# Fitting a nanobody to a Pirellulaceae protein

How do you cover exposed hydrophobic side chains without stranding the charges around them? That is the problem at this site on a putative transmembrane region and signal peptide protein from Pirellulaceae, where methionines, aliphatic residues and aromatic rings lie among acidic and basic groups.

Target sequence: MSRYSMFAVLPCLVFASIVPAQGDEHTQPLLKRLAGVWDVEEGVNQGEEIPEDELEGTIMKIEKNMIITYDREKREVYRALFTVDETKKPVQIDMTTEMKGMPPMKSLGIIQMEEGDEFELCYALPGADRPKEFQSPKGSKVMLFEAERED

Starting nanobody (VHH): EVQLVESGGGLVQPGRSLTLSCAASGFTFSLYPMGWYRQAPGKQRELVAAIISDYGSYADSVKGRFTISRDNAKNSIYLQMNSLRPEDTALYYCAKYSSPFSINFYPENVDYWGQGTQVTVSS

Co-folded model of the target and the binder:
């Protein structure tokens, strides 16, 4: 047996894992699909639509497990660490603010990706229960936002 | 025109209580976080309490003694100050934040300030 035969018999079967989810955007973890810069397109505050001129220029930057929201003047207005639980339907999201000089605030929410690089985010104001539906009724203590990936 | 008008300040003895009020106008009140700040002579303005909807958050120095609240029907926020101390002596300001979103209560994100109401705690 020549030495060349031994090089060809490396046990590649150990590395031939079944990775059917790799390369399909719909099977990637939600955390990865959320990464990027998003324009806030619509918002409802407990049954009250946020006027378009208040939303204009508002963006969310999502990187790893961090959400940072900027206003039209590029001021940071919100910063939170978040986690997602994709085993739940709808997917659950927990956001915890990072604020200097104040206790962190925790907001419990739900999130879903929409067609065409959009997502809906529905979360309770601090101290309120997690919403079960993507709605922001009057008196609910729930916020609802739609965001679209920035081109 | 946005206006914030504070009231309820005064001179009180240590251990007593005061309630501050801030009447707001010129914007959709229910959409915005609001706050109370204070500035003692020779010191920087500091956050005392802030409110998102009906959820209040507090600086450590006032937690358990002060309560922020809001009444959307009256376009007003309040600061209930209990167990007042000489260290609470300051000019107290009402603040409107610039964004309806969840807010990181930084003073640079305050759009409008009231003119302030004086609280003096002295024996």
């Amino acid at each position: 047996m020549s030495r060349y035969s031994m090089f060809a018999v490396l046990p590649c079967l150990v590395f031939a894992s079944i990775v059917p989810a790799q390369g399909d955007e719909h099977t990637q973890p939600l955390l990865k699909r959320l990464a990027g810069v998003w324009d806030v397109e619509e918002g409802v505050n407990q049954g009250e639509e946020i006027p378009e001129d208040e939303l204009e220029g508002t963006i969310m930057k999502i990187e790893k497990n961090m959400i940072i929201t900027y206003d039209r003047e590029k001021r940071e207005v919100y910063r939170a660490l978040f986690t997602v639980d994709e085993t739940k339907k709808p997917v659950q999201i927990d956001m915890t603010t990072e604020m200097k000089g104040m206790p962190p605030m925790k907001s419990l929410g739900i999130i879903q990706m929409e067609e065409g690089d959009e997502f809906e985010l529905c979360y309770a104001l601090p101290g309120a229960d997690r919403p079960k539906e993507f709605q922001s009724p009057k008196g609910s203590k729930v916020m609802l936002f739609e965001a679209e990936r920035e081109d | 025109e946005v206006q914030l008008v504070e009231s309820g300040g005064g001179l009180v003895q240590p251990g007593r209580s005061l309630t501050l009020s801030c009447a707001a106008s010129g914007f959709t009140f229910s959409l915005y976080p609001m706050g109370w700040y204070r500035q003692a002579p020779g010191k920087q303005r500091e956050l005392v309490a802030a409110i998102i909807s009906d959820y209040g958050s507090y600086a450590d120095s006032v937690k358990g003694r002060f309560t922020i609240s809001r009444d959307n029907a009256k376009n007003s926020i309040y600061l209930q100050m209990n167990s007042l101390r000489p260290e609470d002596t300051a000019l107290y300001y009402c603040a409107k934040y610039s964004s309806p979103f969840s807010i990181n209560f930084y003073p640079e994100n305050v759009d409008y300030w009231g003119q302030g109401t004086q609280v003096t705690v002295s024996s």

All structures and binding effects here come from computation, not measurement. Numbering runs sequentially along each chain, without an antibody scheme. Each variant changes the parent sequence, meaning the best binder so far.

## 1. F101Y

The F101Y form of the binder is predicted to grip the target more tightly than the starting sequence. In CDR3, F101 lies against target V40, L55, T58 and F145. Tyrosine keeps T58 and F145, reaches I50 and V77, and hydrogen bonds to T58. The pocket seems to suit a ring with a polar tip, since threonine offers the hydroxyl a partner. F101Y carries forward.

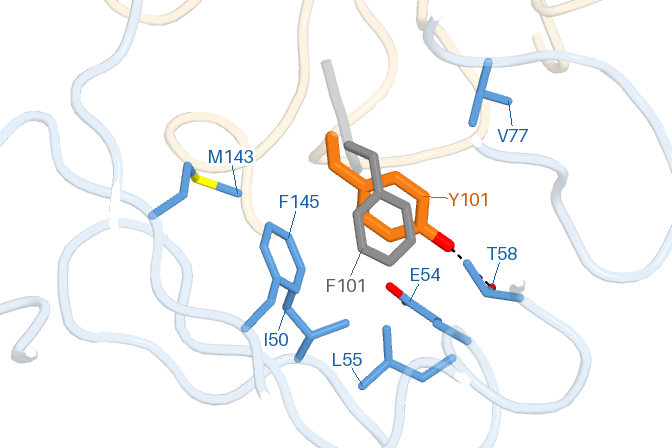
F101Y, with the old side chain gray, the new one orange, and target residues including T58, V77 and F145 blue. The close-ups each come from a single predicted structure, whose polar contacts are dashed; the text counts only contacts that most of the models share.

## 2. S53T+N109K

Predicted binding strength for S53T+N109K is far lower than for the parent sequence. In CDR2, T53 keeps target L125 and adds K141. In CDR3, K109 preserves the hydrogen bond to the target's E76 backbone but brings positive charge near R75. Binder I103 and N104 also lose their backbone pairing with target V77. Repulsion may unsettle the loop, though neither change is tested alone.

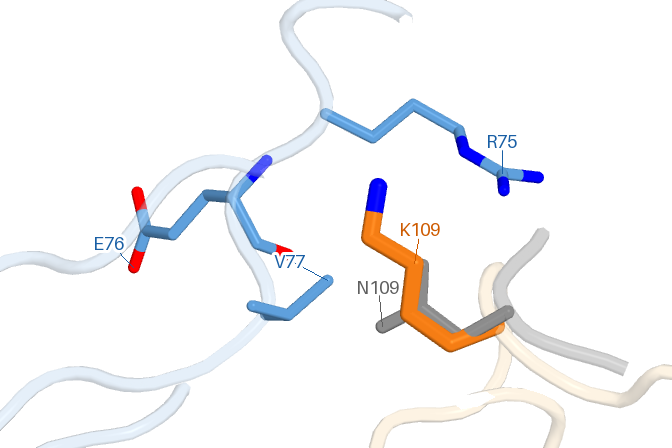
N109K beside target R75, E76 and V77.

## 3. L31I+I52R

Modelling places L31I+I52R far below the parent sequence. Originally, L31 in CDR1 touches target N45 and E48, while I52 in CDR2 rests on target L125. The variant has no reliable predicted placement, so its contacts cannot explain the drop.

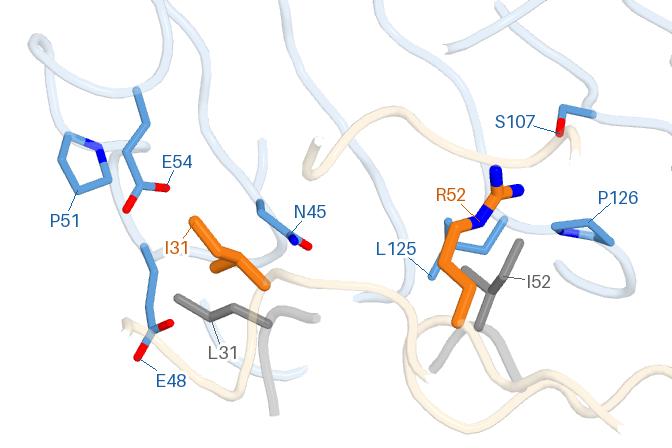
L31I+I52R with target N45, E48 and L125.

## 4. S30G+Y55L

If we introduce S30G+Y55L, we can expect much looser binding. In CDR1, S30 only grazes target Q46, and glycine has no consistent partner. In CDR2, Y55 spans target M105, P126 and G127, whereas leucine reaches only P126. Losing the broad ring may matter, as may glycine's flexibility.

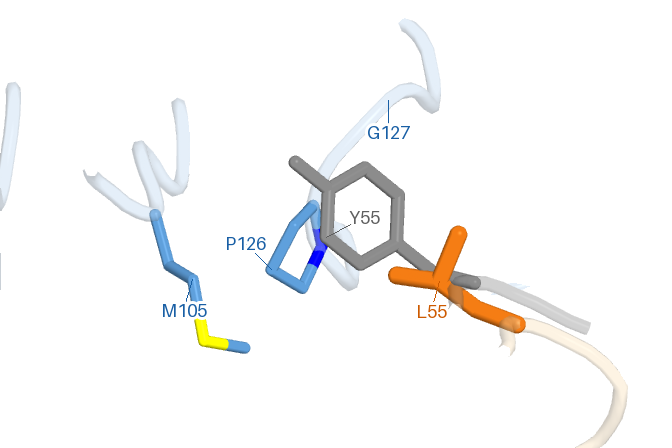
Y55L beside target M105, P126 and G127.

## 5. I52F+S102W

The I52F+S102W form grips less tightly than the parent sequence in the model. F52 keeps target L125 and adds M143. In CDR3, S102 touches target V77, and tryptophan extends to M60, T69, Y78 and F145. Binder L31 meanwhile loses target N45, so accommodating the bulk may cost contacts elsewhere.

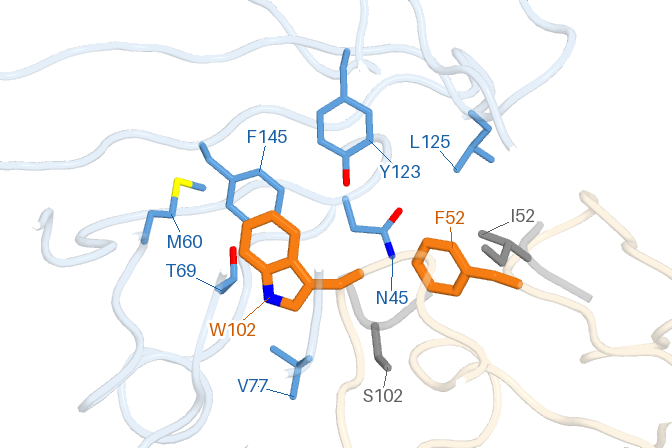
I52F+S102W with target M60, T69, V77, L125 and F145.

## 6. S99R+N104L

Computed binding strength for S99R+N104L is far higher than for the parent sequence. In CDR3, S99 hardly reaches target V77, while arginine forms a salt bridge with D71, despite the target's nearby R72 and R75.

L104 gives up asparagine's hydrogen bond to target E76 but retains the backbone pairing with V77. Its packing spreads from V77 and Y78 to E76, R79 and M99. Leucine is cheaper to take out of water than an amide, so either change could contribute. Both carry forward.

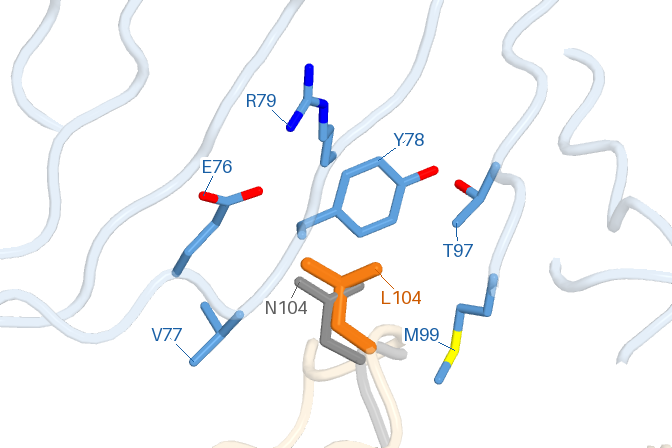
N104L among target E76, V77, Y78, R79 and M99.

## 7. S57W+I103T

The prediction puts S57W+I103T about level with the parent sequence. In CDR2, S57 only brushes target M102 and M105. Tryptophan covers these, M99 and P103, and hydrogen bonds to the P103 backbone. T103 in CDR3 keeps isoleucine's contacts and adds a hydrogen bond to target T97. However, binder F105 loses those same methionines, suggesting that one ring merely replaces another. The parent sequence stays.

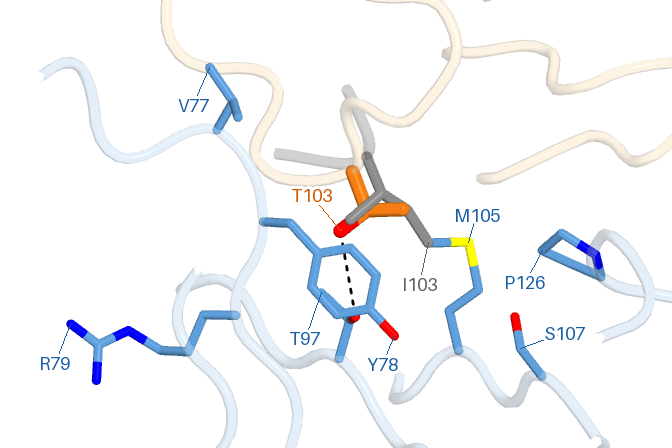
I103T with target V77, Y78, T97 and M105.

## 8. I103Q

With I103Q, we can expect roughly steady binding. Glutamine loses isoleucine's packing against target T97 and M105 but keeps Y78 and the backbone hydrogen bond with V77. The main chain may matter most here. The change is not kept.

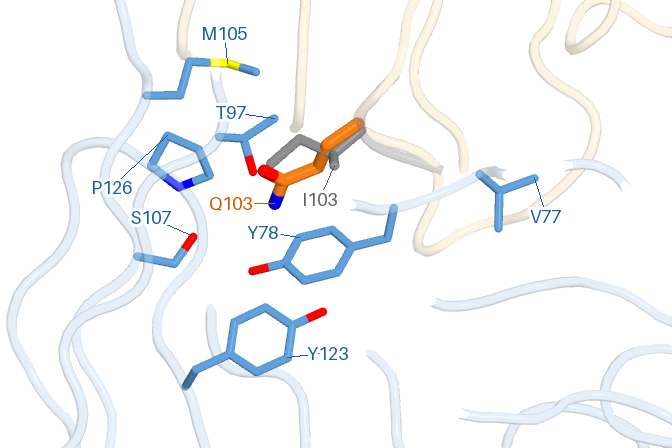
I103Q with target V77, Y78, T97 and M105.

## 9. I103S

The I103S form is predicted to grip about as tightly as the parent sequence. Serine likewise drops target T97 and M105 while holding Y78 and the V77 backbone. That such a small residue suffices supports the main-chain explanation. I103 stays.

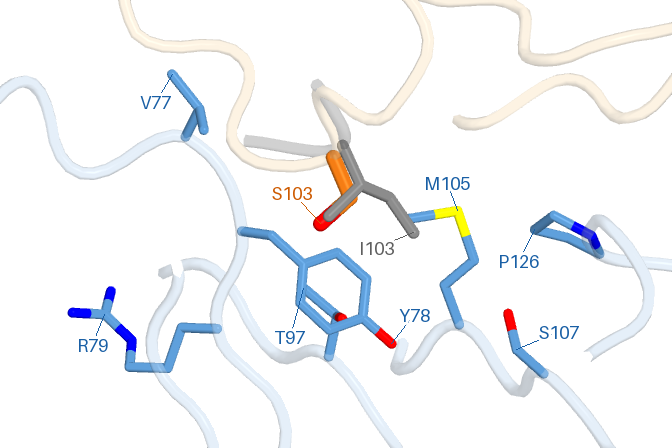
I103S with target V77, Y78, T97 and M105.

## 10. S98T+F105P

Modelled binding strength for S98T+F105P is far lower than for the parent sequence. In CDR3, T98 loses serine's hydrogen bond to target R75. F105 covers target M99, M102 and M105, whose flexible side chains mould well around rings, but proline retains only M99. Binder L104 also loses its backbone bond to target V77, perhaps because proline constrains the loop.

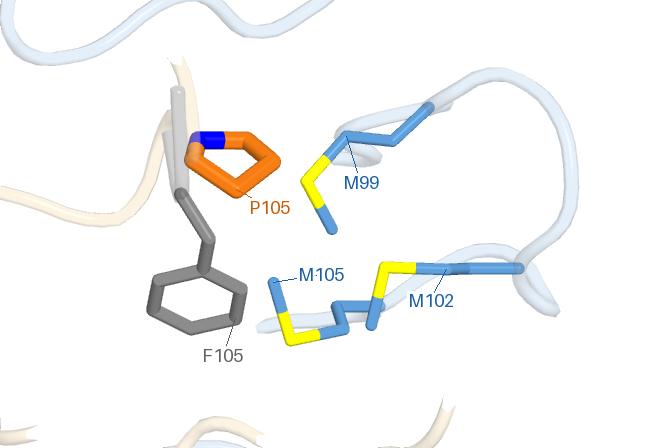
F105P beside target M99, M102 and M105.

## 11. S57Y+S102N

Modelling places S57Y+S102N above the parent sequence. Where serine made only glancing contact, Y57 lies against target M105 and P126 and hydrogen bonds to the P126 backbone. N102 sits more fully against target V77 than serine did. Unlike W57, tyrosine leaves binder F105 on the methionines, which may explain the difference, although the accompanying changes also differ. Both changes carry forward.

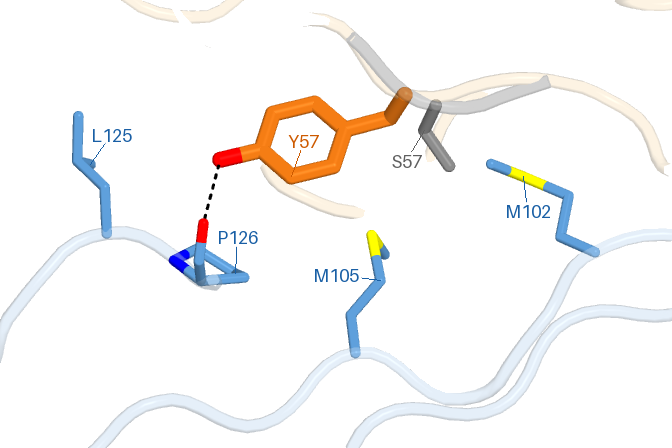
S57Y with target M102, M105, L125 and P126.

## 12. F105T+Y106R

If we introduce F105T+Y106R, the prediction is much looser binding. T105 leaves the target's methionine patch and only skims V77. Next door in CDR3, R106 trades tyrosine's contact with target M99 for V77 and a hydrogen bond to the K100 backbone. These contacts apparently cannot replace aromatic cover.

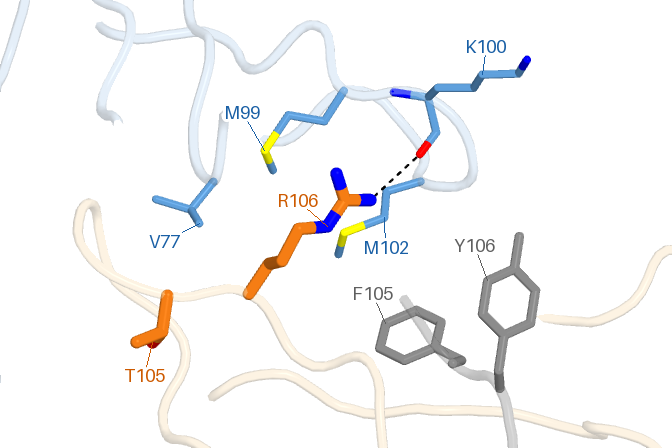
F105T+Y106R, with the old binder laid onto the new pose, near target V77, M99, K100 and M102.

## 13. I52L+Y106P

The I52L+Y106P form is expected to grip far less tightly than the parent sequence. L52 still meets target L125, but P106 nearly loses target M99, and binder F105 slips off target M102. These modest differences hardly explain so large a drop; proline's backbone restriction may contribute.

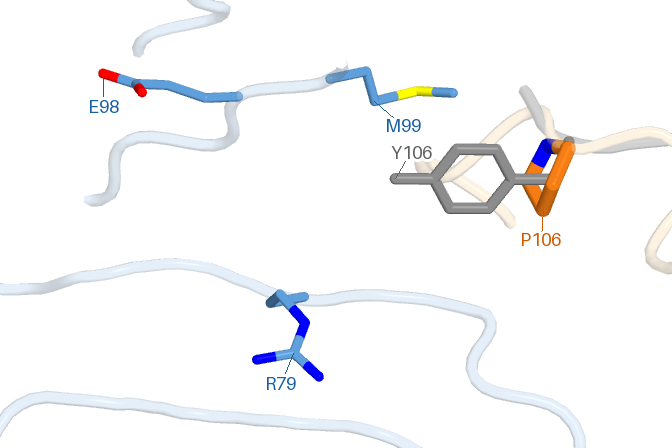
Y106P beside target R79, E98 and M99.

## 14. I103F+F105A

Predicted binding strength for I103F+F105A falls far below that of the parent sequence. The binder shifts, and F103 meets target F145 instead of pairing with the V77 backbone. A105 loses the target methionines. Position 103 tolerated polar replacements, so the missing ring at 105 is a suspect, but aromatic bulk at 103 could also be responsible.

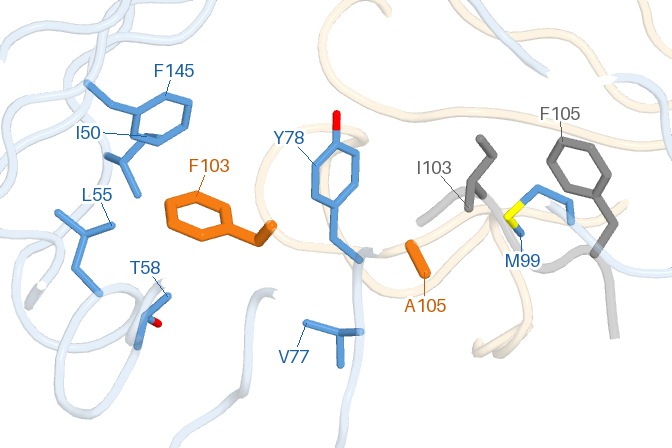
I103F+F105A, with the old binder laid onto the new pose, near target V77, Y78, M99 and F145.

## 15. Y55E+Y101V

The calculation puts Y55E+Y101V far below the parent sequence. E55 gives up tyrosine's contacts with target G127 and A128 and forms a salt bridge with K141. V101 retains only target F145, losing L55, T69, V77 and the hydrogen bonds to T58 and the E54 backbone. Valine probably underfills the pocket, and the new salt bridge does not rescue the variant.

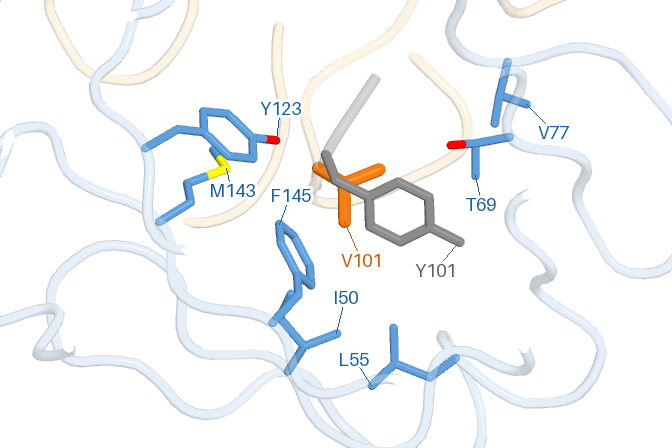
Y101V among target L55, T69, V77 and F145.

## 16. S53I+Y57V

With S53I+Y57V, we can expect looser binding. I53 replaces serine's hydrogen bond to target Q46 with packing against Q46 and L125. V57 touches target M102 but loses M105 and P126, including the backbone hydrogen bond. Each change removes a hydroxyl that had a partner, which plausibly contributes.

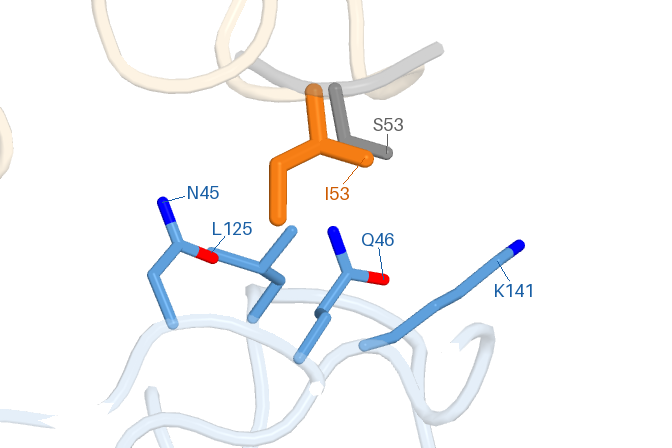
S53I with target N45, Q46, L125 and K141.

## What this target wants

The best design is variant 11, carrying S57Y+S99R+F101Y+S102N+N104L. It is predicted to bind far better than the start, with a confidently modelled interface.

Final sequence: EVQLVESGGGLVQPGRSLTLSCAASGFTFSLYPMGWYRQAPGKQRELVAAIISDYGYYADSVKGRFTISRDNAKNSIYLQMNSLRPEDTALYYCAKYSRPYNILFYPENVDYWGQGTQVTVSS

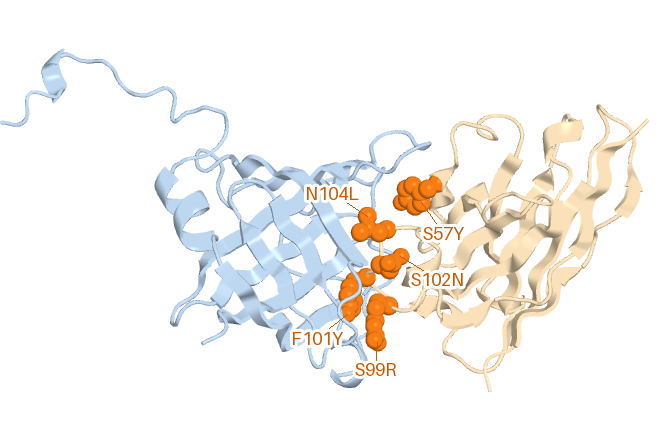
The final complex, with the target pale blue, the binder pale orange, and side chains that differ from the start as orange spheres.

The predictions favor a CDR3 whose backbone at 103 and 104 pairs with target V77, with aromatic rings on either side. Y101, the only improvement isolated, fills the pocket around target T58 and F145, while binder F105 and Y106 cover the methionine patch. Position 103 accepts isoleucine, glutamine or serine about equally.

From paired changes, the predictions favor arginine at 99 near target D71 together with hydrophobic leucine at 104, and tyrosine at 57 reaching target P126 together with asparagine at 102. They also favor keeping the binder's L31, I52, S53 and Y55.

With the same caution about pairs, they argue against removing the rings at 101, 105 or 106, putting proline at 105 or 106, crowding 52 and 102 with large residues, or placing lysine at 109 beside target R75.